# A nanobody against an ArnR1-like winged helix-turn-helix domain-containing protein

Our target, this protein from Archaeoglobales: MPRKKEGLFDYLDEANVWILKNLKNKKLIYTELMKNSLVSSGAFSTRINQLINLRLVKVEYDQEKRRPFYSLTDTGKRILELLEEIERVHRKVGLGEYRELKEMEKDLKDIM

The starting nanobody, numbered sequentially along its chain: QVQLVESGGGLVQAGGSLRLSCAVSGRTFDIFAMGWFRQAPGKEREFVAGIRWSDGRTYVADSAKGRFTISRDNAKNSVYLQMDSLKPEDTALYYCAAIHVDQEEYLRQPGMYEYWGQGTQVTVSS

A model of the two together, with the target as the first chain:
């Protein structure tokens, strides 16, 4: 049976991580962030609200630009750094090791 | 684009009632909440009431609690503000507004709303 989504990793799919990456070291208005996303506008709104509920993204009114901007929280910045480190570790694996990683993943699913 | 058009304002005597309407059109599927705000001359725009799209939960400013009710009609793509027991202090230009996020801390802040109507005047005489 499918498990209920309850934790952080249930929400760290490719599209949500891409949203976090687009906010690295910057802030964006809603439409800019949506245009750079991998998903439709309806799905984007759901996803940005998920990331805000997880306290990885925040919204702040910019007094100079007179509109709300989206940015990473301190937690969001730290999570993204860790995710990028995970990606760097994996990138060092050669093509042959990639095949072995898939076999290890299969073996883990069989034990579980 | 989201377009908002308010109606239902007017002149009413103290103790009376008015129902404001907000017709919502355009691309609305990424709007997650809507609110009513008001602005009296010389004052800042203030939150009156808000409604979340996902669960229909409503929020009402303390000054309006027990007197004003926000509701929606999805079939008519409309949001309403029922105002009862009106006071002269309620005299203001009333705006409806729409926002992309639905967390309560944002719903009460006018700067967080991206789409605004032009307003409808409510005048309460003594």
């Amino acid at each position: 049976m499918p498990r209920k989504k309850e934790g952080l990793f249930d929400y760290l799919d490719e599209a949500n991580v891409w949203i976090l990456k687009n906010l690295k070291n910057k802030k964006l208005i809603y439409t800019e962030l949506m245009k750079n996303s991998l998903v439709s506008s309806g799905a984007f709104s759901t996803r940005i609200n998920q990331l805000i509920n997880l306290r990885l993204v925040k919204v702040e009114y910019d007094q100079e630009k007179r509109r709300p901007f989206y940015s990473l929280t301190d937690t969001g910045k730290r999570i993204l750094e860790l995710l990028e480190e995970i990606e760097r570790v994996h990138r060092k694996v050669g093509l042959g090791e990639y095949r072995e990683l898939k076999e290890m993943e299969k073996d883990l699913k069989d034990i579980m | 684009q989201v377009q908002l058009v308010e109606s239902g304002g007017g002149l009413v005597q103290a103790g009376g009632s008015l129902r404001l309407s907000c017709a919502v059109s355009g691309r609305t599927f990424d709007i997650f909440a809507m609110g009513w705000f008001r602005q009296a001359p010389g004052k800042e725009r203030e939150f009156v009431a808000g409604i979340r799209w996902s669960d229909g939960r409503t929020y009402v400013a303390d000054s309006a609690k027990g007197r004003f009710t926000i509701s929606r009609d999805n079939a008519k793509n409309s949001v309403y503000l029922q105002m009862d027991s009106l006071k002269p202090e309620d005299t203001a230009l009333y705006y409806c507004a729409a926002i992309h996020v639905d967390q309560e801390e944002y719903l009460r802040q006018p700067g967080m709303y991206e789409y605004w109507g032009q307003g409808t005047q409510v005048t309460v005489s003594s």

Every structure and binding verdict here came from computation rather than experiment.

## CDR3 at the strands, CDR1 at the helix

We began with p.Met112Gly in the binder's CDR3, which came out behind the starting design, our first reference, in the prediction. Methionine had rested against target Val59, Glu60 and Tyr61, whereas glycine only grazed Val59 and Pro68. Losing that packing plausibly cost something in this setting, though contacts shifted elsewhere too.

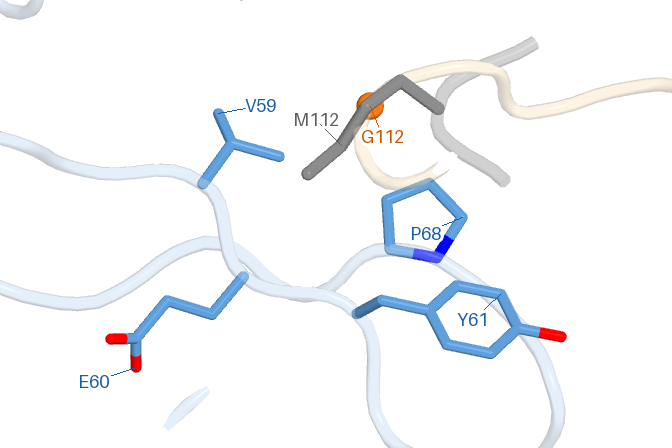
Here is p.Met112Gly by target Val59, Glu60, Tyr61 and Pro68, with the old side chain gray, the new orange and target residues blue. In every panel, a dashed line is a polar contact in that particular model; the text follows the consensus of the predictions, so the two can differ.

Round two combined p.Phe29His in CDR1 with p.Met112Gly, and the pair was computed to be strongly unfavorable. Phenylalanine had covered target Ser41 and Gly42, so both loops had a packing residue replaced. The model could not place this variant reliably, leaving us no new contacts to read.

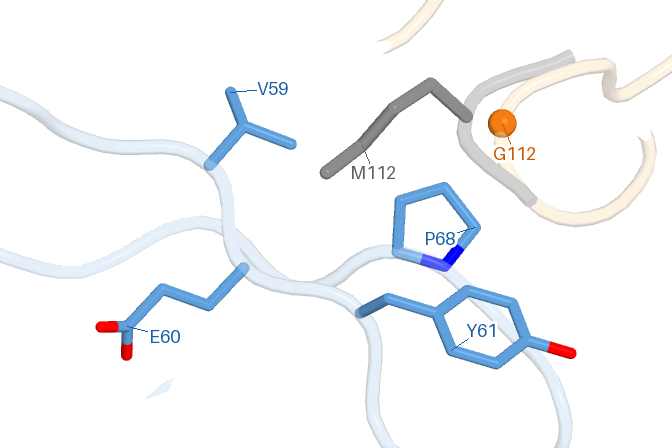
This shows p.Met112Gly with target Val59, Glu60, Tyr61 and Pro68.

Next, p.Phe29Leu left predicted binding about level, and the reference stayed. Leucine merely brushed target Gly42, which suggested that the ring's packing on this helix had been worth little.

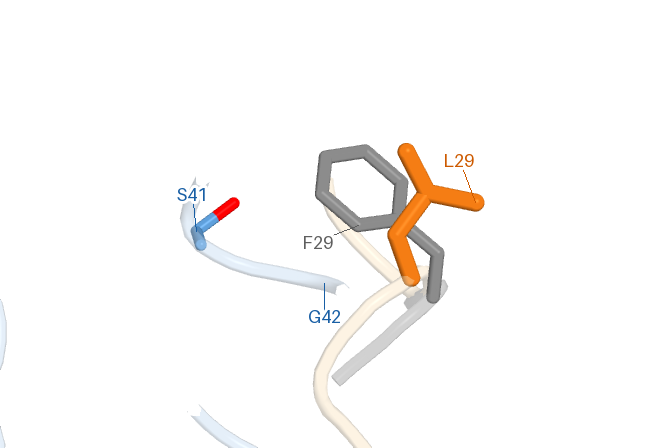
We see p.Phe29Leu beside target Ser41 and Gly42.

One residue along, p.Asp30Val was computed to be roughly neutral and was not kept. Aspartate had made a backbone hydrogen bond to target Ser45, while valine barely reached that serine or target Tyr30. Apparently the starting design could spare that bond.

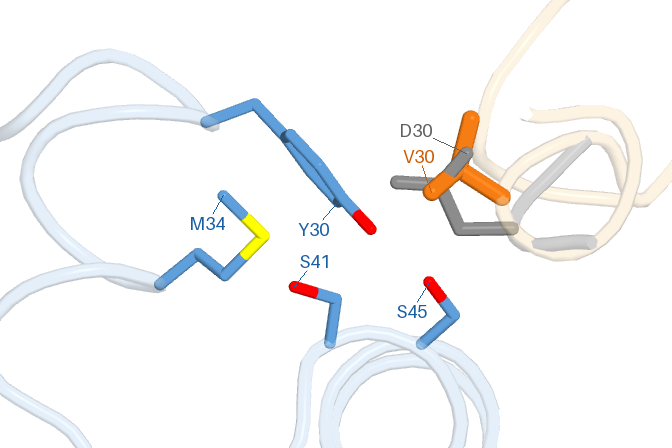
Target Tyr30, Met34, Ser41 and Ser45 surround p.Asp30Val.

## The helix around target Ile52, and the flanking contacts

Round five paired p.Phe32Gln in CDR1 with p.Gln103Leu in CDR3. Together they were predicted to stabilize the complex, and they became the reference. Notice the opposite trades. Binder position 32 exchanged packing on target Ser45, Thr46 and Asn49 for a hydrogen bond to Ser45. Position 103 gave up hydrogen bonds to target Asn49 and Asn53 and packed against Ile52 and Arg55, while binder Asp102 picked up a bond to Asn53. An amide facing serine and a leucine facing isoleucine both made chemical sense, but we could not divide the credit.

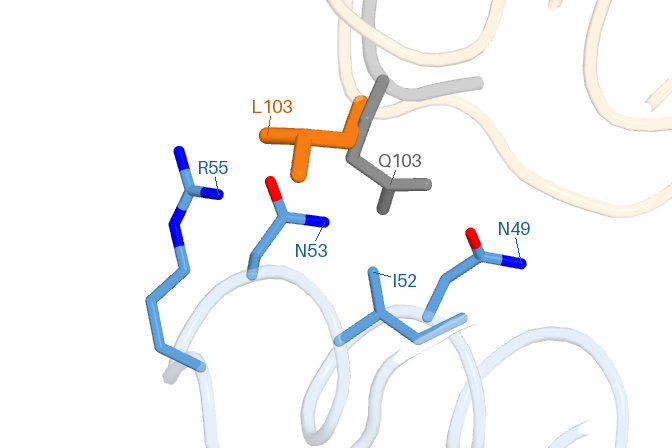
Here p.Gln103Leu appears with target Asn49, Ile52, Asn53 and Arg55.

With p.Arg27Asn in CDR1 and p.Glu114Met in CDR3, the nanobody was less likely to bind, by the model. The shorter asparagine lost arginine's hydrogen bond to target Ser41. Methionine still lay against target Pro68 but had no charge to sustain glutamate's salt bridge with Arg67. Either loss could have contributed, as could hydrogen bonds lost elsewhere.

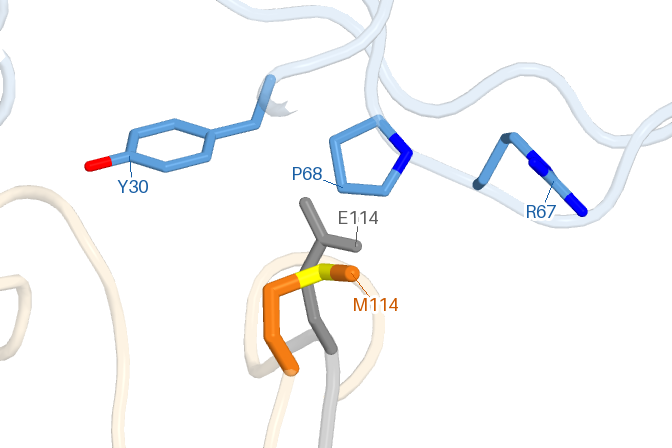
This view shows p.Glu114Met near target Tyr30, Arg67 and Pro68.

Then came p.Asp30Tyr, computed to be unfavorable. In this reference, the binder's aspartate had packed against and hydrogen-bonded to the target's own Tyr30, besides making its backbone bond to Ser45. The new ring hardly met either. Since valine had been tolerated earlier, perhaps bulk was the trouble, or the aspartate now mattered more.

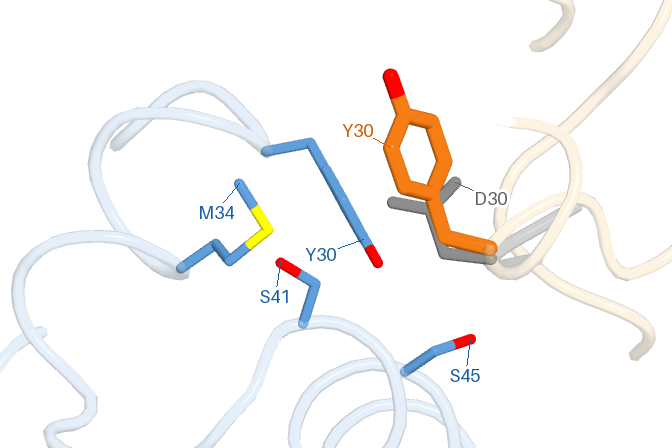
Around the binder's p.Asp30Tyr are target Tyr30, Met34, Ser41 and Ser45.

In round eight, p.Asp102Asn in CDR3 came out ahead in the prediction and joined the reference. Both residues packed on target Asn49, bonded to it through the backbone, and hydrogen-bonded to Asn53, so the contacts did not explain the gain. One possibility was that a neutral amide cost less to strip of water than a charged carboxylate. Binder Arg27 also lost its bond to target Ser41, suggesting that this bond was dispensable.

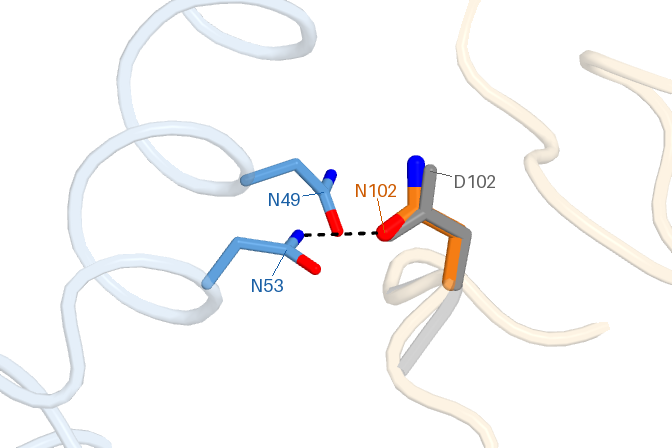
We see p.Asp102Asn with target Asn49 and Asn53.

## CDR3 along the strands and the Arg55 loop

On its own, p.Glu114Leu was predicted to destabilize the complex. This was a clean comparison: packing on target Pro68 survived, and the salt bridge to Arg67 disappeared. As with methionine, a hydrophobic side chain seemed a poor substitute for the charge pair.

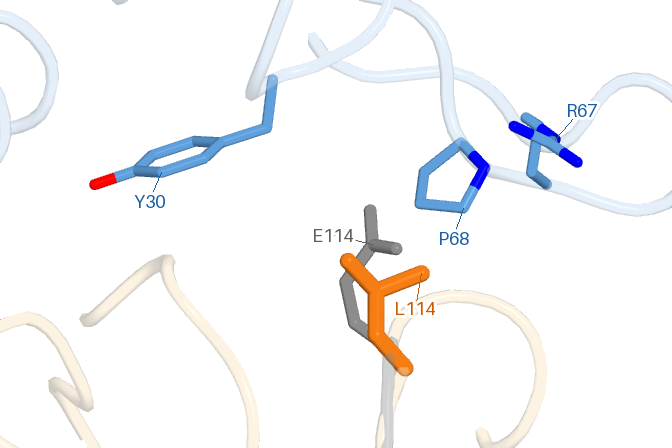
Target Tyr30, Arg67 and Pro68 frame p.Glu114Leu.

Round ten made two CDR3 mutations, p.Tyr106Phe and p.Gly111Ala, and fell behind the reference in the prediction. Without its hydroxyl, the ring lost a hydrogen bond to the backbone of target Val59. It also left Ile52, though it stayed against Val59. Alanine packed on target Tyr61, which glycine had only skimmed. The missing hydroxyl was a reasonable suspect, but alanine could also have restricted the loop.

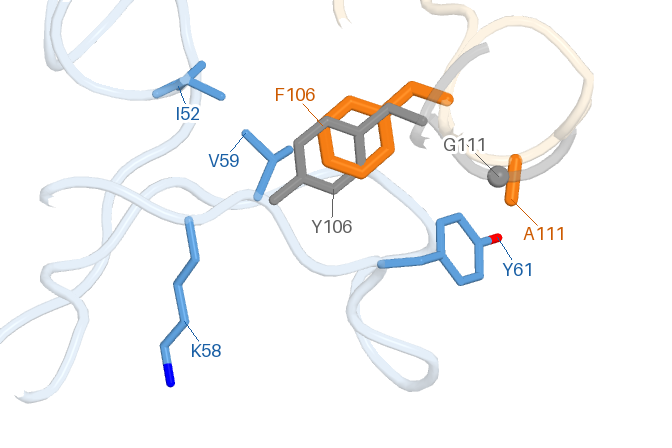
Here p.Tyr106Phe and p.Gly111Ala appear with target Ile52, Lys58, Val59 and Tyr61.

For p.Glu105Asp, also in CDR3, the model saw little difference in binding, so glutamate stayed. The shorter acid lost the salt bridge to Arg55, in a target loop, and scarcely reached it. Evidently not every salt bridge carried equal weight, although the negative charge did remain nearby.

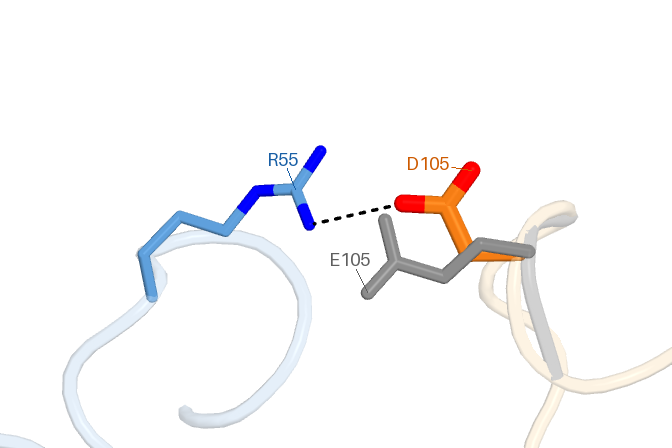
This shows p.Glu105Asp beside target Arg55.

## Across the binder's loops

Round twelve brought together p.Phe29His, p.Trp53Arg in CDR2, and p.Met112Gly. The trio was more likely to bind, by the model, and became the reference. Histidine both packed on target Ser41 and hydrogen-bonded to it, something phenylalanine's ring could not do. Glycine again gave up methionine's packing on the target strand, and neither residue at binder position 53 touched the target consistently.

Now recall that two of these mutations had fared very badly in round two. Both Arg53 and the mutations from rounds five and eight had been added since, so we could not assign the reversal to any one of them, and the contacts did not account for it.

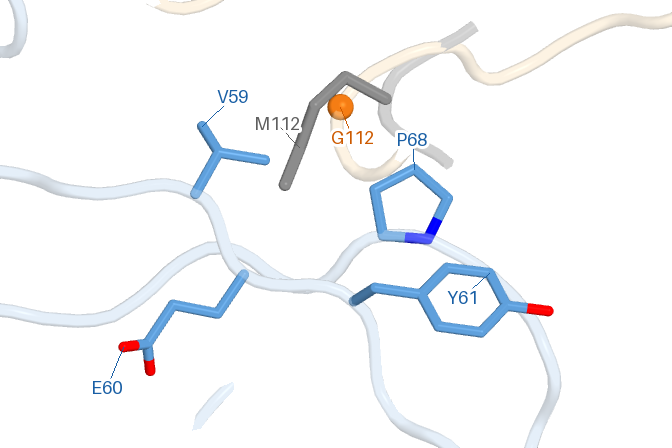
We see p.Met112Gly with target Val59, Glu60, Tyr61 and Pro68.

The combination of p.Gln32Asn and p.Glu114Thr was predicted to destabilize the complex severely. Asparagine preserved the hydrogen bond to target Ser45, but threonine lost the Arg67 salt bridge and most of the contact with Pro68. That pointed toward binder position 114, without clearing the shorter amide.

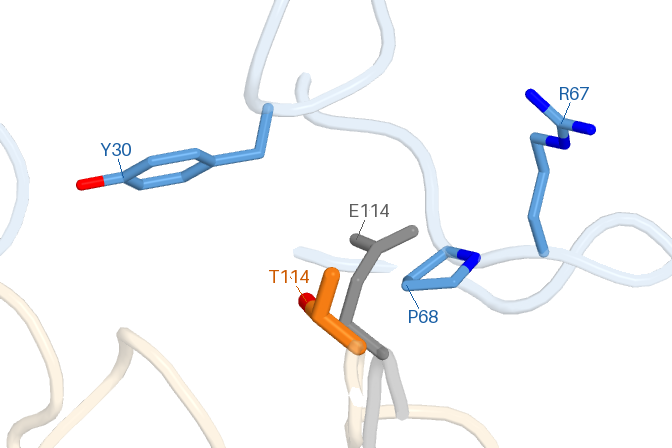
Here is p.Glu114Thr near target Tyr30, Arg67 and Pro68.

Round fourteen tried p.His29Phe, p.Leu103Asn and p.Glu114Asp, which together were computed to be unfavorable. Phenylalanine lost the hold on target Ser41 and only grazed Gly42. Asparagine traded packing on target Ile52 for a hydrogen bond to Asn53. Aspartate kept the charge but made no bridge to target Arg67, and lay loosely by Tyr30, Pro68 and Tyr70. Reach therefore seemed to matter at position 114, though any of the three could have caused the setback.

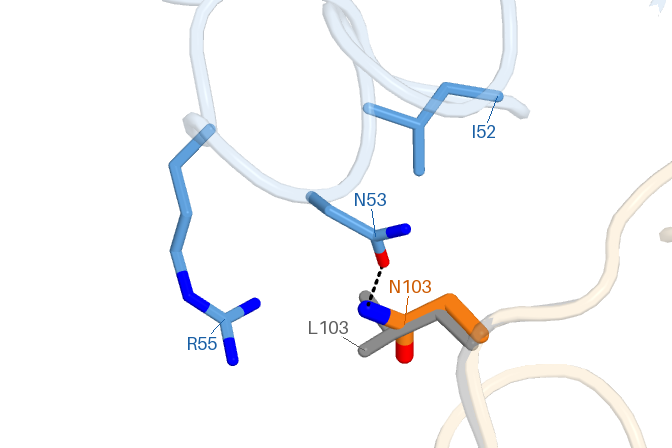
Target Ile52, Asn53 and Arg55 accompany p.Leu103Asn.

With p.Asp30Leu and p.Glu105His, the nanobody came out far behind in the prediction. Leucine packed on target Ser41 in place of aspartate's hydrogen bond and packing with target Tyr30. Histidine lost the bridge to target Arg55 and found no lasting partner. Each position had tolerated an earlier mutation, but here both acids went at once, and their effects could not be separated.

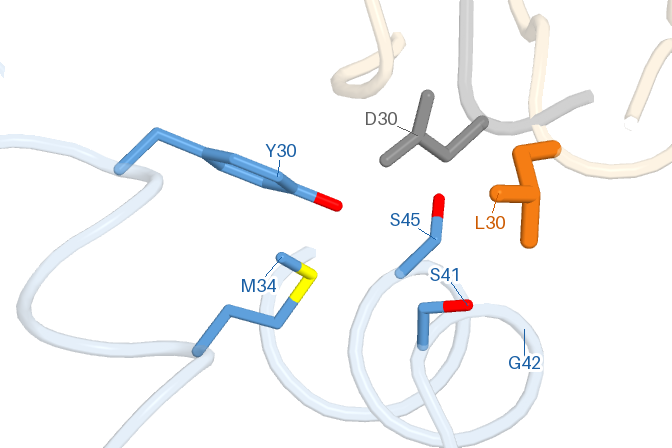
This view shows p.Asp30Leu with target Tyr30, Met34, Ser41, Gly42 and Ser45.

In round sixteen, p.Tyr113Arg in CDR3 made the nanobody much less likely to bind, by the model. Tyrosine had only brushed target Pro68, and the variant yielded no trustworthy placement, so contacts gave no explanation. Perhaps the ring had supported the loop, or the added positive charge sat badly near target Arg67.

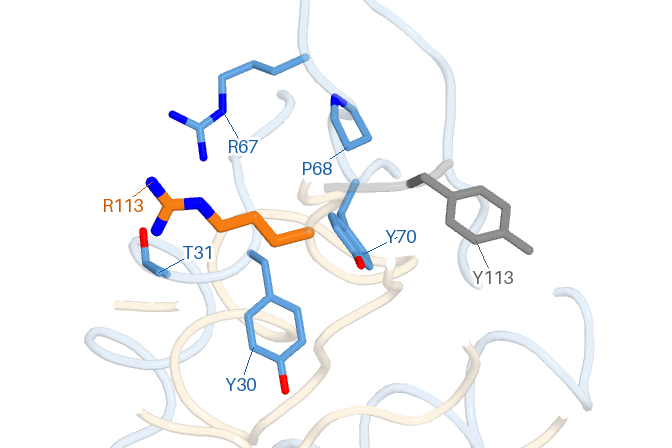
Here p.Tyr113Arg is laid onto the earlier design's pose, with target Tyr30, Thr31, Arg67, Pro68 and Tyr70.

## The whole interface

The best design was the reference from round twelve, carrying p.Phe29His, p.Phe32Gln, p.Trp53Arg, p.Asp102Asn, p.Gln103Leu and p.Met112Gly. It came out far ahead of the start in the prediction, with a confidently modelled interface.

Its sequence: QVQLVESGGGLVQAGGSLRLSCAVSGRTHDIQAMGWFRQAPGKEREFVAGIRRSDGRTYVADSAKGRFTISRDNAKNSVYLQMDSLKPEDTALYYCAAIHVNLEEYLRQPGGYEYWGQGTQVTVSS

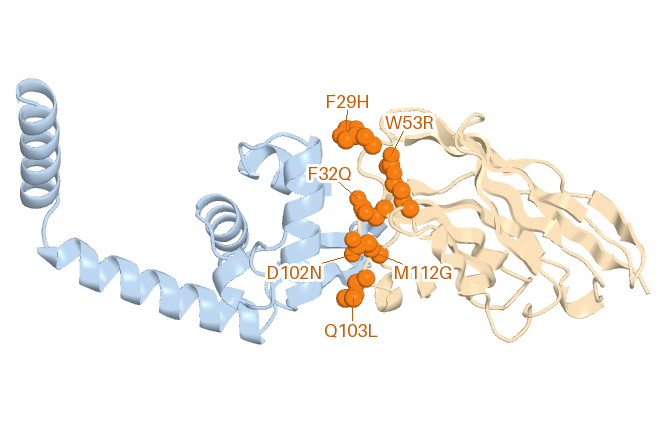
The whole final complex has the target pale blue, the binder pale orange, and side chains that differ from the start as orange spheres.

So what did the predictions favor against this target? In CDR1, they favored hydrogen-bonding side chains: binder His29 at target Ser41, Asp30 at target Tyr30, and Gln32 at target Ser45, although no round isolated the benefit of the histidine or glutamine.

In CDR3, they favored a neutral amide, Asn102, facing target Asn49 and Asn53. Beside it, binder Val101, Leu103 and Tyr106 made a hydrophobic cover for target Ile52, with Tyr106 also bonding to the Val59 backbone. Binder His100 and Val101, which packed on target Tyr30 and Tyr70 respectively, were never varied.

The most consistent preference was for a long acid, binder Glu114, reaching target Arg67: every design that replaced it fell behind in the prediction. Binder Glu105, facing target Arg55, tolerated a shorter acid.

The predictions argued against tyrosine at binder position 30 and arginine at 113 and, less directly, against removing the Tyr106 hydroxyl or replacing the acids at 30 and 105 together. They favored Gly112 only as part of the combination with His29 and Arg53, so that mutation should not be borrowed alone.